# Nanobody variants against a heme-binding protein from Pseudomonadota

Target sequence: MATKPVPHQNPYGERISLELAKQIAEAGEVFATKMGWNATICICDDGGHPVLLHRMSNGQFGSVELTLAKAYGATAFRRSTGIFHDDLAAGKFNTFWHLRQEAAIPLEGGYPIIVGGKVIGGIGVSGVGAAGLADGDSQVALAALEVVKGK

Starting nanobody, numbered sequentially along the chain: AVQLQASGGGFVQPGGSLRLSCAASGFRIIYYNMGWFRQAPGKEREFVSAIEPAVSETYYADSVKGRFTISRDNSKNTVYLQMNSLRAEDTATYYCAATANVDVGDPGAQDYWGQGTQVTVSS

Backbone model:
């Protein structure tokens, strides 16, 4: 019996369109609005370059650079940036964080965007953690990503 | 300290059902691909099911499709495997696992393992 029924890895696919990026960002903003949160949301393509960045009107502008870095890191390493946060907190890969922390920001809220088993971009969310809520940035990102469910 | 605590195993008749639980501590499951693997005596550990950290995608081995359902409760940091229509060949130790790697079905790609829970389906 075969022991690996799922793909070995999610290769990079065709880059995300602006139209889909807008839909994802809007879904995140709708969710954040329902929660009373002010989020900054970035969508990047499969090369890590921004496609859009939306800062909700009452969002702190300090979130802008963090959000860009989260979208990039999630896309560049094809994994949630929350993993980087957990690794840093556990004391793992300390040399890596000294050398590469700007490429793999160790803050939760970044996720790859996967369509048809392929990474087509990434999302970053910041600004919700400022409300004192654990994983709030990730909650907005996950709500946004419901747009690509089943695609 | 990272721990994955699997529970819910037991003895069950063919055609019966069990629900396995895997409670995680020391990390957040919302960041990881979470999965279930199983190993019968004398056999290689094999993939059963996985769920992505975004709630959108689940994966199943062909041998369990339609009978098993993986799910997660992020507020409890816990993953579940609902096993229905159990058969003798489902008898194994079931392990939950977590990985940041995209290759969710490779036992060698898992970052964390639970200690396992025994499922025995009497023939």
């Amino acid at each position: 019996m075969a022991t690996k029924p799922v793909p070995h890895q999610n290769p990079y696919g065709e880059r995300i369109s602006l139209e889909l990026a807008k839909q994802i960002a809007e879904a995140g903003e709708v969710f954040a609005t329902k929660m009373g949160w002010n989020a900054t949301i970035c969508i990047c393509d499969d090369g890590g370059h921004p496609v859009l960045l939306h800062r909700m009107s009452n969002g702190q502008f300090g979130s802008v650079e963090l959000t860009l870095a989260k979208a990039y890191g999630a896309t560049a390493f094809r994994r949630s940036t929350g993993i980087f946060h957990d690794d840093l907190a556990a004391g793992k890969f300390n040399t890596f964080w000294h050398l590469r922390q700007e490429a793999a920001i160790p803050l939760e809220g970044g996720y790859p965007i996967i369509v048809g088993g392929k990474v087509i971009g990434g999302i970053g969310v910041s600004g919700v953690g400022a409300a004192g809520l654990a994983d709030g940035d990730s909650q907005v990102a996950l709500a946004a990503l419901e747009v690509v469910k089943g695609k | 300290a990272v721990q994955l605590q699997a529970s819910g195993g037991g003895f069950v008749q063919p055609g019966g059902s069990l629900r396995l639980s895997c409670a995680a501590s020391g990390f957040r499951i919302i960041y990881y691909n979470m999965g279930w693997f199983r190993q019968a005596p004398g056999k290689e550990r094999e993939f059963v099911s996985a769920i992505e950290p975004a709630v959108s995608e689940t994966y199943y081995a062909d041998s369990v499709k339609g009978r098993f359902t993986i799910s997660r409760d992020n507020s409890k940091n816990t993953v579940y495997l609902q096993m229905n229509s159990l058969r003798a060949e489902d008898t194994a130790t079931y392990y939950c696992a977590a990985t940041a790697n995209v290759d969710v079905g490779d036992p060698g790609a898992q970052d964390y393992w639970g200690q396992g829970t025994q499922v025995t389906v009497s023939s």

All structures and binding changes here come from a computational model assessing predicted interfaces, and none was measured.

## CDR2 and the target's C-terminal end

The first variant, V55P+D106Q, scored far above the starting design. In CDR2, V55 had only brushed the target's E146 and K149, whereas proline settled against both and against V148, and the backbone of binder S56 gained a hydrogen bond to E146. Proline may have stiffened the loop in a shape suited to this helix end. Position 106 in CDR3 made no lasting contact either way. Both mutations were carried forward.

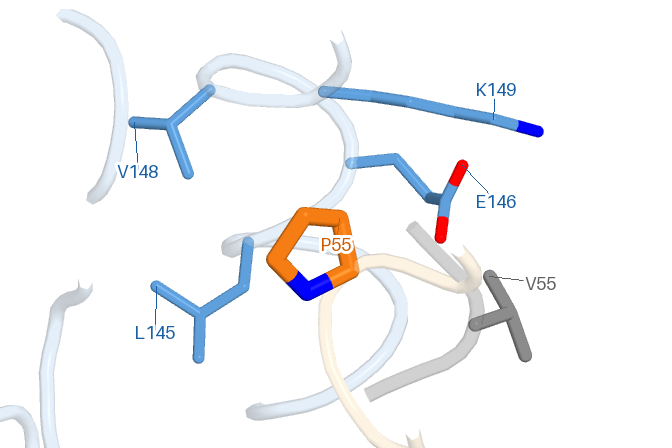
V55P beside target L145, E146, V148 and K149, with the old side chain gray, the new one orange and target residues blue. Each close-up shows one of several predicted models, with close polar atoms joined by dashes; some don't hold up in repeat predictions, and the text doesn't count them.

With A54V+V102T, computed binding fell far below the best design so far. V54 added target L142 to alanine's contacts with Y111 and L145, but T102 lost valine's packing along target H8 to N10 and its backbone hydrogen bond with H8. The nanobody shifted, and its S56 released target E146. Crowding at 54 or polarity at 102 could have been responsible.

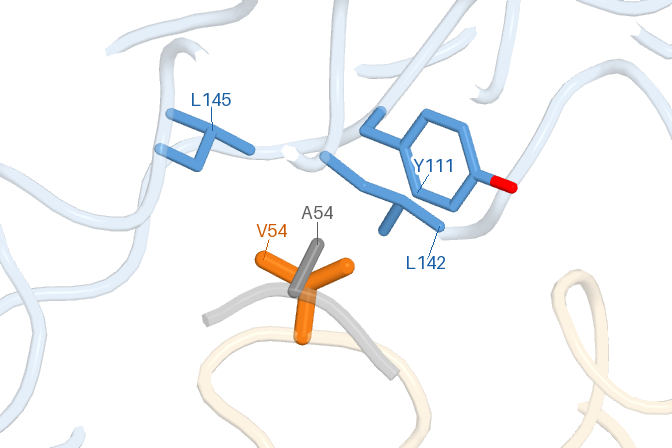
A54V with target Y111, L142 and L145.

E57D+G108E left computed binding about level and was set aside. The shorter aspartate still lay against target K149 and hydrogen-bonded to the backbone of G150, while position 108 lost only a glancing contact with target K4.

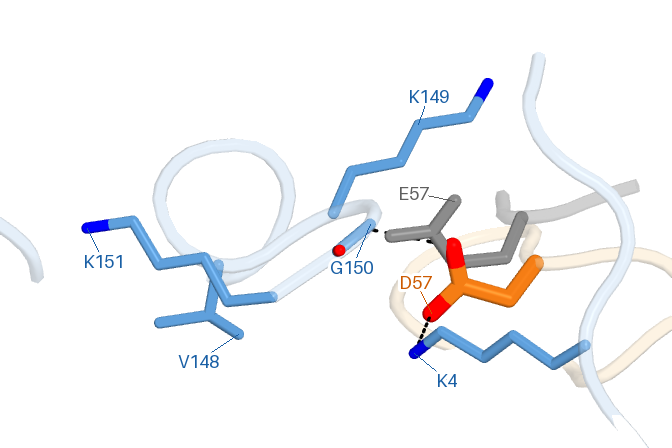
E57D with target V148, K149, G150 and K151.

## CDR1 and its neighbors

Y32M+Q110D was expected to reduce affinity greatly. Methionine kept tyrosine's contact with target I83, D110 formed a salt bridge with target K92, and binder R28 gained polar partners. However, the pose moved, separating binder Y31 from target D86 and binder S56 from target E146. The new charge pairs apparently could not compensate.

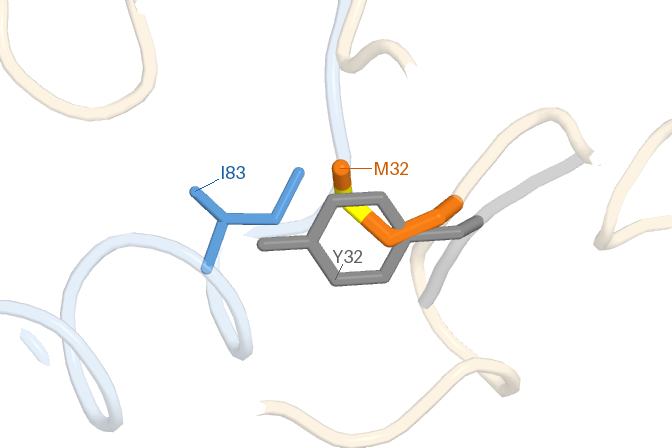
Y32M beside target I83.

I30M+P53V came out ahead in the prediction and became the best design so far. M30 preserved the backbone hydrogen bond to target Y111 and the packing against D135 and L142, and its longer, flexible side chain also reached S138. V53, like proline, only grazed target Y111 and L142, while binder A54 lost contact with Y111. Methionine's reach is a plausible explanation, though the mutations were not tested separately.

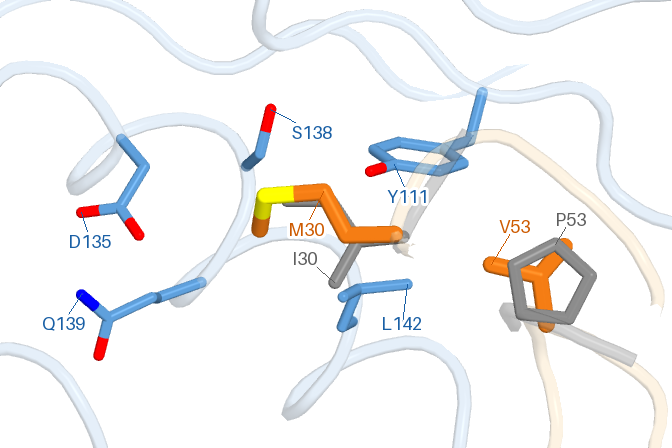
I30M and P53V with target Y111, D135, S138, Q139 and L142.

## CDR2 on the helix, CDR3 on the N-terminal loop

Computed binding went down sharply with P55T+D103K. Threonine only skimmed target I114 and K149, where proline had rested against E146, V148 and K149. In CDR3, K103 gave up aspartate's contact with target H8. The binder moved and its S56 lost its hydrogen bonds to target E146, consistent with proline positioning its neighbor.

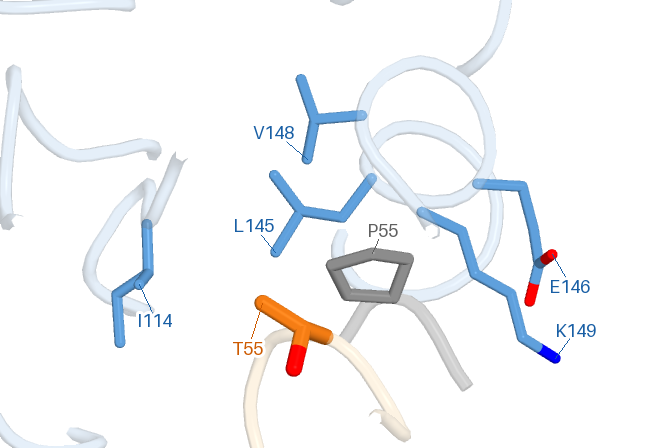
P55T with target I114, E146, V148 and K149.

A100S+N101S scored about the same as the best design so far and was not kept. Position 100 stayed loosely associated with the target. S101 retained asparagine's hydrogen bond to the backbone of target H8 without the accompanying packing, suggesting that this packing mattered little.

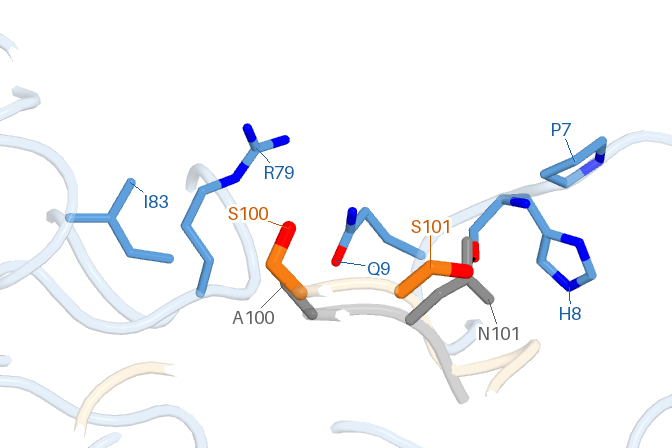
A100S and N101S with target P7, H8, Q9, R79 and I83.

A54T+N101S came out behind in the prediction. Threonine touched target Y111 and L142 in addition to alanine's partner L145, while S101 this time lost the hydrogen bond to target H8. Because N101S had been tolerated in the previous variant, suspicion falls on the branched side chain at 54, as with valine earlier.

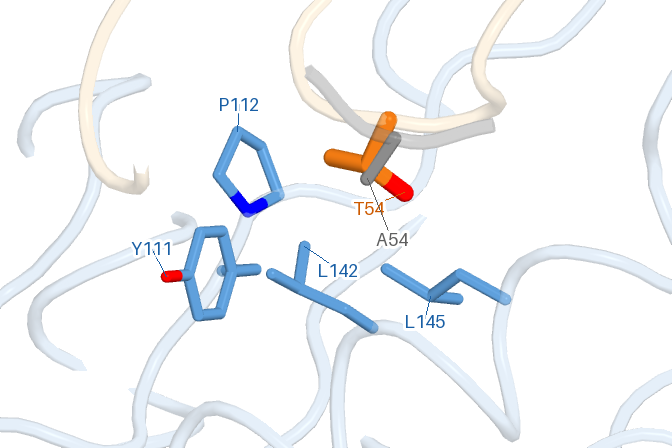
A54T with target Y111, P112, L142 and L145.

For M30T+P55Y, the prediction was a large loss of affinity. The nanobody could not be placed reliably, so the new contacts are unknown. The mutations removed both the methionine lying against target D135, S138 and L142 and the proline fitted to the helix end.

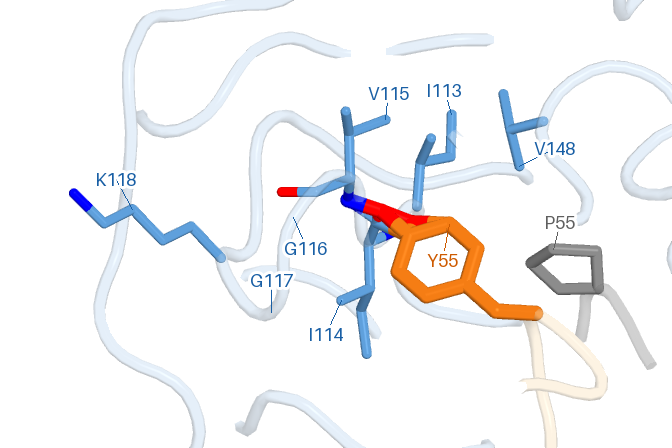
P55Y with target residues I113 through K118 and V148.

S56W+A109Y scored below the best design so far. Tryptophan spread over target L142, L145, E146 and K149, at the cost of serine's hydrogen bonds to E146. The pose shifted and binder P55 and E57 lost some packing, while Y109 found no stable partner. Covering more of the helix seemed a poor exchange for that polar attachment.

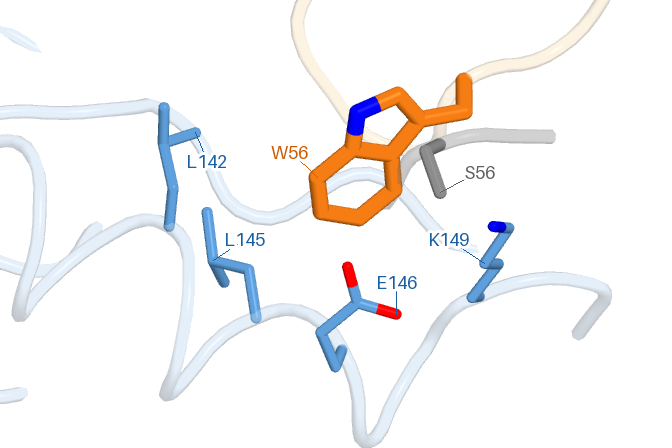
S56W with target L142, L145, E146 and K149.

E57D+Q106D was expected to enhance affinity, and both mutations were carried forward. D57 made the same contacts with target K149 and G150 as glutamate had, and the restored D106 still had no steady partner. Elsewhere in CDR3, A100 gained a backbone hydrogen bond to target N10, and V102 reached target I114. The mutated residues' own contacts do not explain the gain. Since E57D had been neutral alongside G108E, an indirect effect of D106 on the loop is possible.

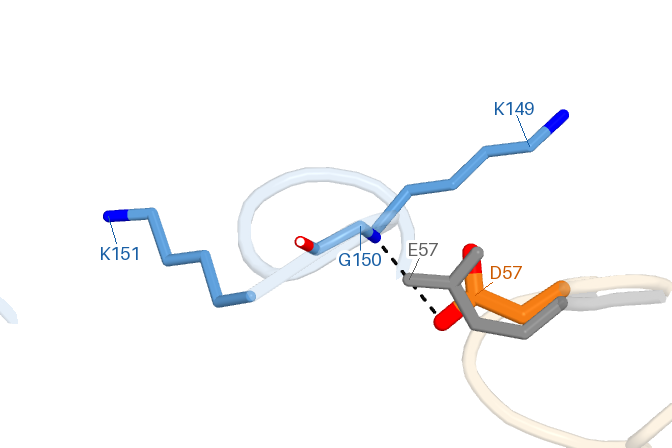
E57D with target K149, G150 and K151.

## Across CDR1 and CDR2

R28K+P55W came out far behind in the prediction. Lysine made a backbone hydrogen bond to target D86 but lost arginine's salt bridge with D135. Tryptophan, despite its size, hardly reached target E146, and the adjacent binder residues A54 and S56 let go of target L145 and E146. Again, replacing proline coincided with a loosening of CDR2.

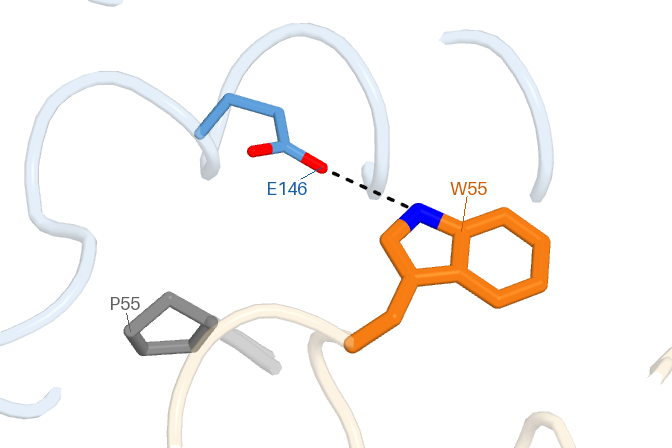
P55W near target E146, with the old binder laid onto the new pose.

Computed binding went down with M30I+V53L. Isoleucine held the backbone hydrogen bond to target Y111 but none of methionine's packing, while leucine pressed more closely on target Y111 and L142. Binder R28 and Y31 gained polar contacts with target E108, yet binder D57 lost its bond to target G150. Positions 30 and 53 face the same patch, so leucine may have displaced its neighbor.

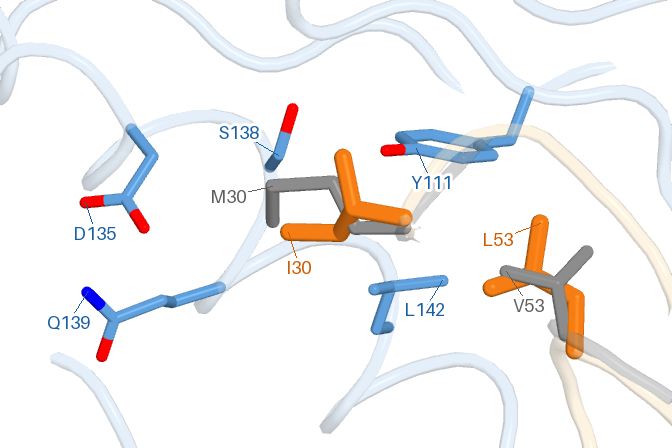
M30I and V53L with target Y111, D135, S138, Q139 and L142.

R28N+S56K was expected to reduce affinity. Neutral asparagine could not maintain the salt bridge to target D135. K56 made backbone hydrogen bonds to target E146 and K149 but lacked serine's side-chain bond. Although binder D57 and D103 gained polar contacts, CDR3 lost the A100 bond to target N10 and the V102 contact with target I114.

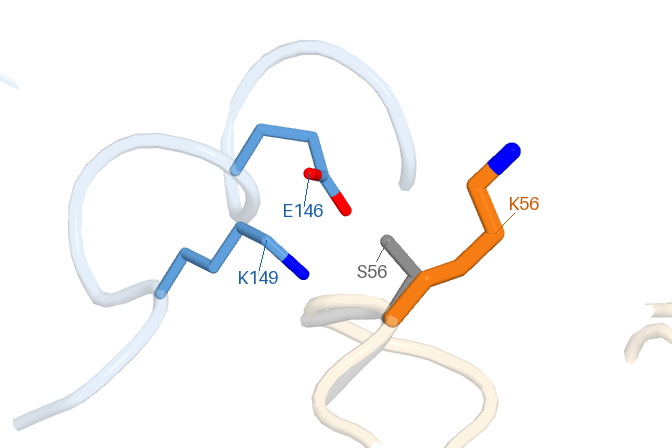
S56K with target E146 and K149.

## The contacts around target E146 and N10

S56Y+D103N scored far below the best design so far. Tyrosine exchanged serine's hydrogen bonds to target E146 for a backbone bond to K149. Position 103 had no persistent contact before or after, which points toward the change at 56.

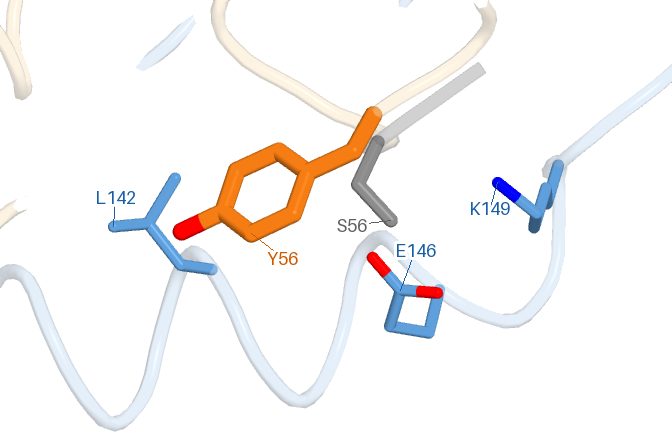
S56Y with target L142, E146 and K149.

The prediction put V53P+V102T behind. Proline, like valine, only grazed target Y111 and L142. T102 stayed on the target's N-terminal loop, bonding to the N10 backbone, but lost I114, a hydrophobic partner probably better suited to valine. The shifted pose added some packing elsewhere while breaking the bonds from binder S56 and A100 to target E146 and N10.

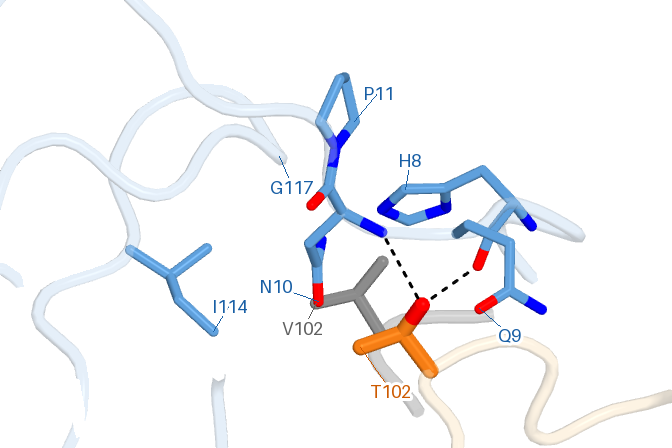
V102T with target H8, Q9, N10, P11 and I114.

With F27L+S56Y, computed binding dropped steeply. L27 lost a faint contact with target D86, and Y56 leaned on target L142 instead of bonding to E146. Binder R28 and V53 gained contacts, but A100 and V102 lost theirs with target N10 and I114, respectively. Another large loss with Y56 strengthened the case against tyrosine here.

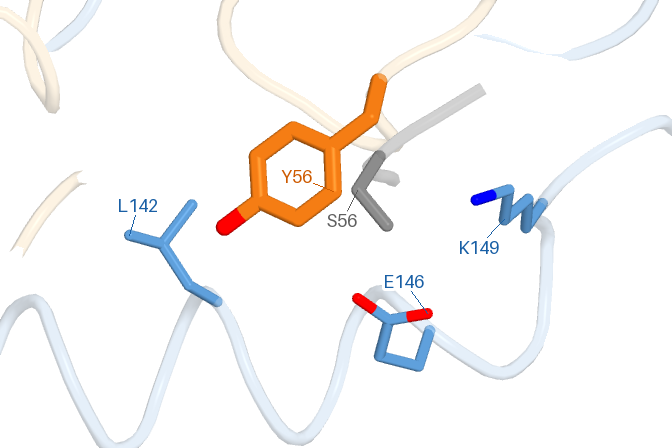
S56Y beside target L142, E146 and K149.

S56G+D103L was expected to reduce affinity substantially. Glycine kept only slight contact with target E146 and K149, without serine's hydrogen bonds, and L103 merely brushed target P7. Binder A100 and V102 also lost their bonds to target N10. Small size alone therefore seemed insufficient at 56, although leucine may have disturbed CDR3 too.

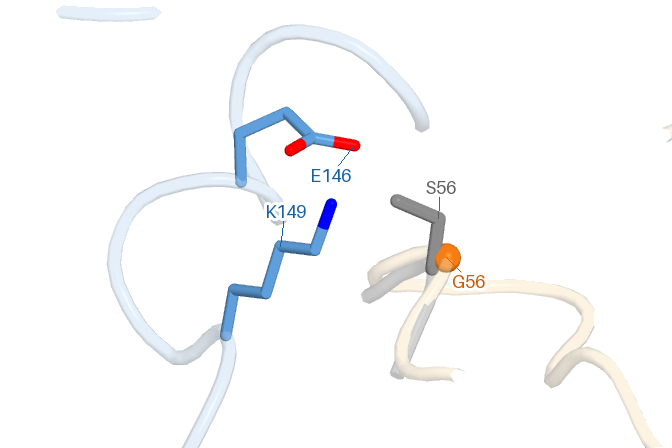
S56G with target E146 and K149.

## The whole interface

The best design overall carried I30M+P53V+V55P+E57D and scored far above the start, with a confidently predicted interface.

Final sequence: AVQLQASGGGFVQPGGSLRLSCAASGFRIMYYNMGWFRQAPGKEREFVSAIEVAPSDTYYADSVKGRFTISRDNSKNTVYLQMNSLRAEDTATYYCAATANVDVGDPGAQDYWGQGTQVTVSS

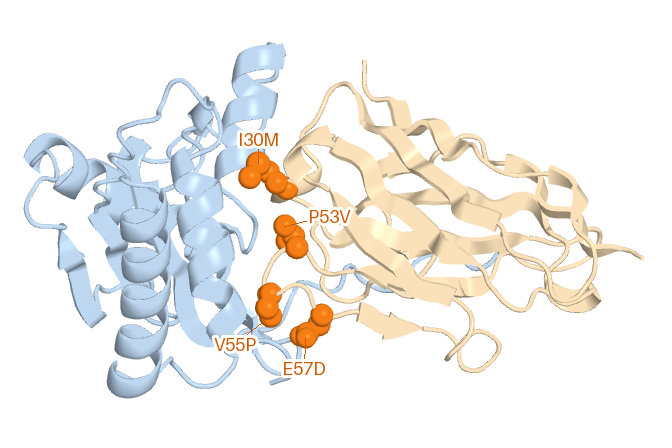
The final complex, with the target pale blue, the binder pale orange and side chains that differ from the start as orange spheres.

Against the target's C-terminal helix, the predictions favor a compact CDR2: a small alanine at 54, proline at 55 against target E146, V148 and K149, and serine at 56 bonding to E146 through backbone and side chain. Either acidic residue at 57 can reach the backbone of target G150.

In CDR1, they favor arginine at 28 paired with target D135, a flexible methionine at 30 against target S138 and L142, and tyrosines at 31 and 32 around target I83. In CDR3, they favor backbone hydrogen bonds from A100 and V102 to target N10, with the hydrophobic valine also meeting target I114.

Because mutations came in pairs, these individual preferences remain inferences. The predictions argue against branching at 54, replacing P55 or S56, and threonine at 102. Extra bulk or new salt bridges did not help computed binding when they came at the expense of the hydrogen bonds to target E146.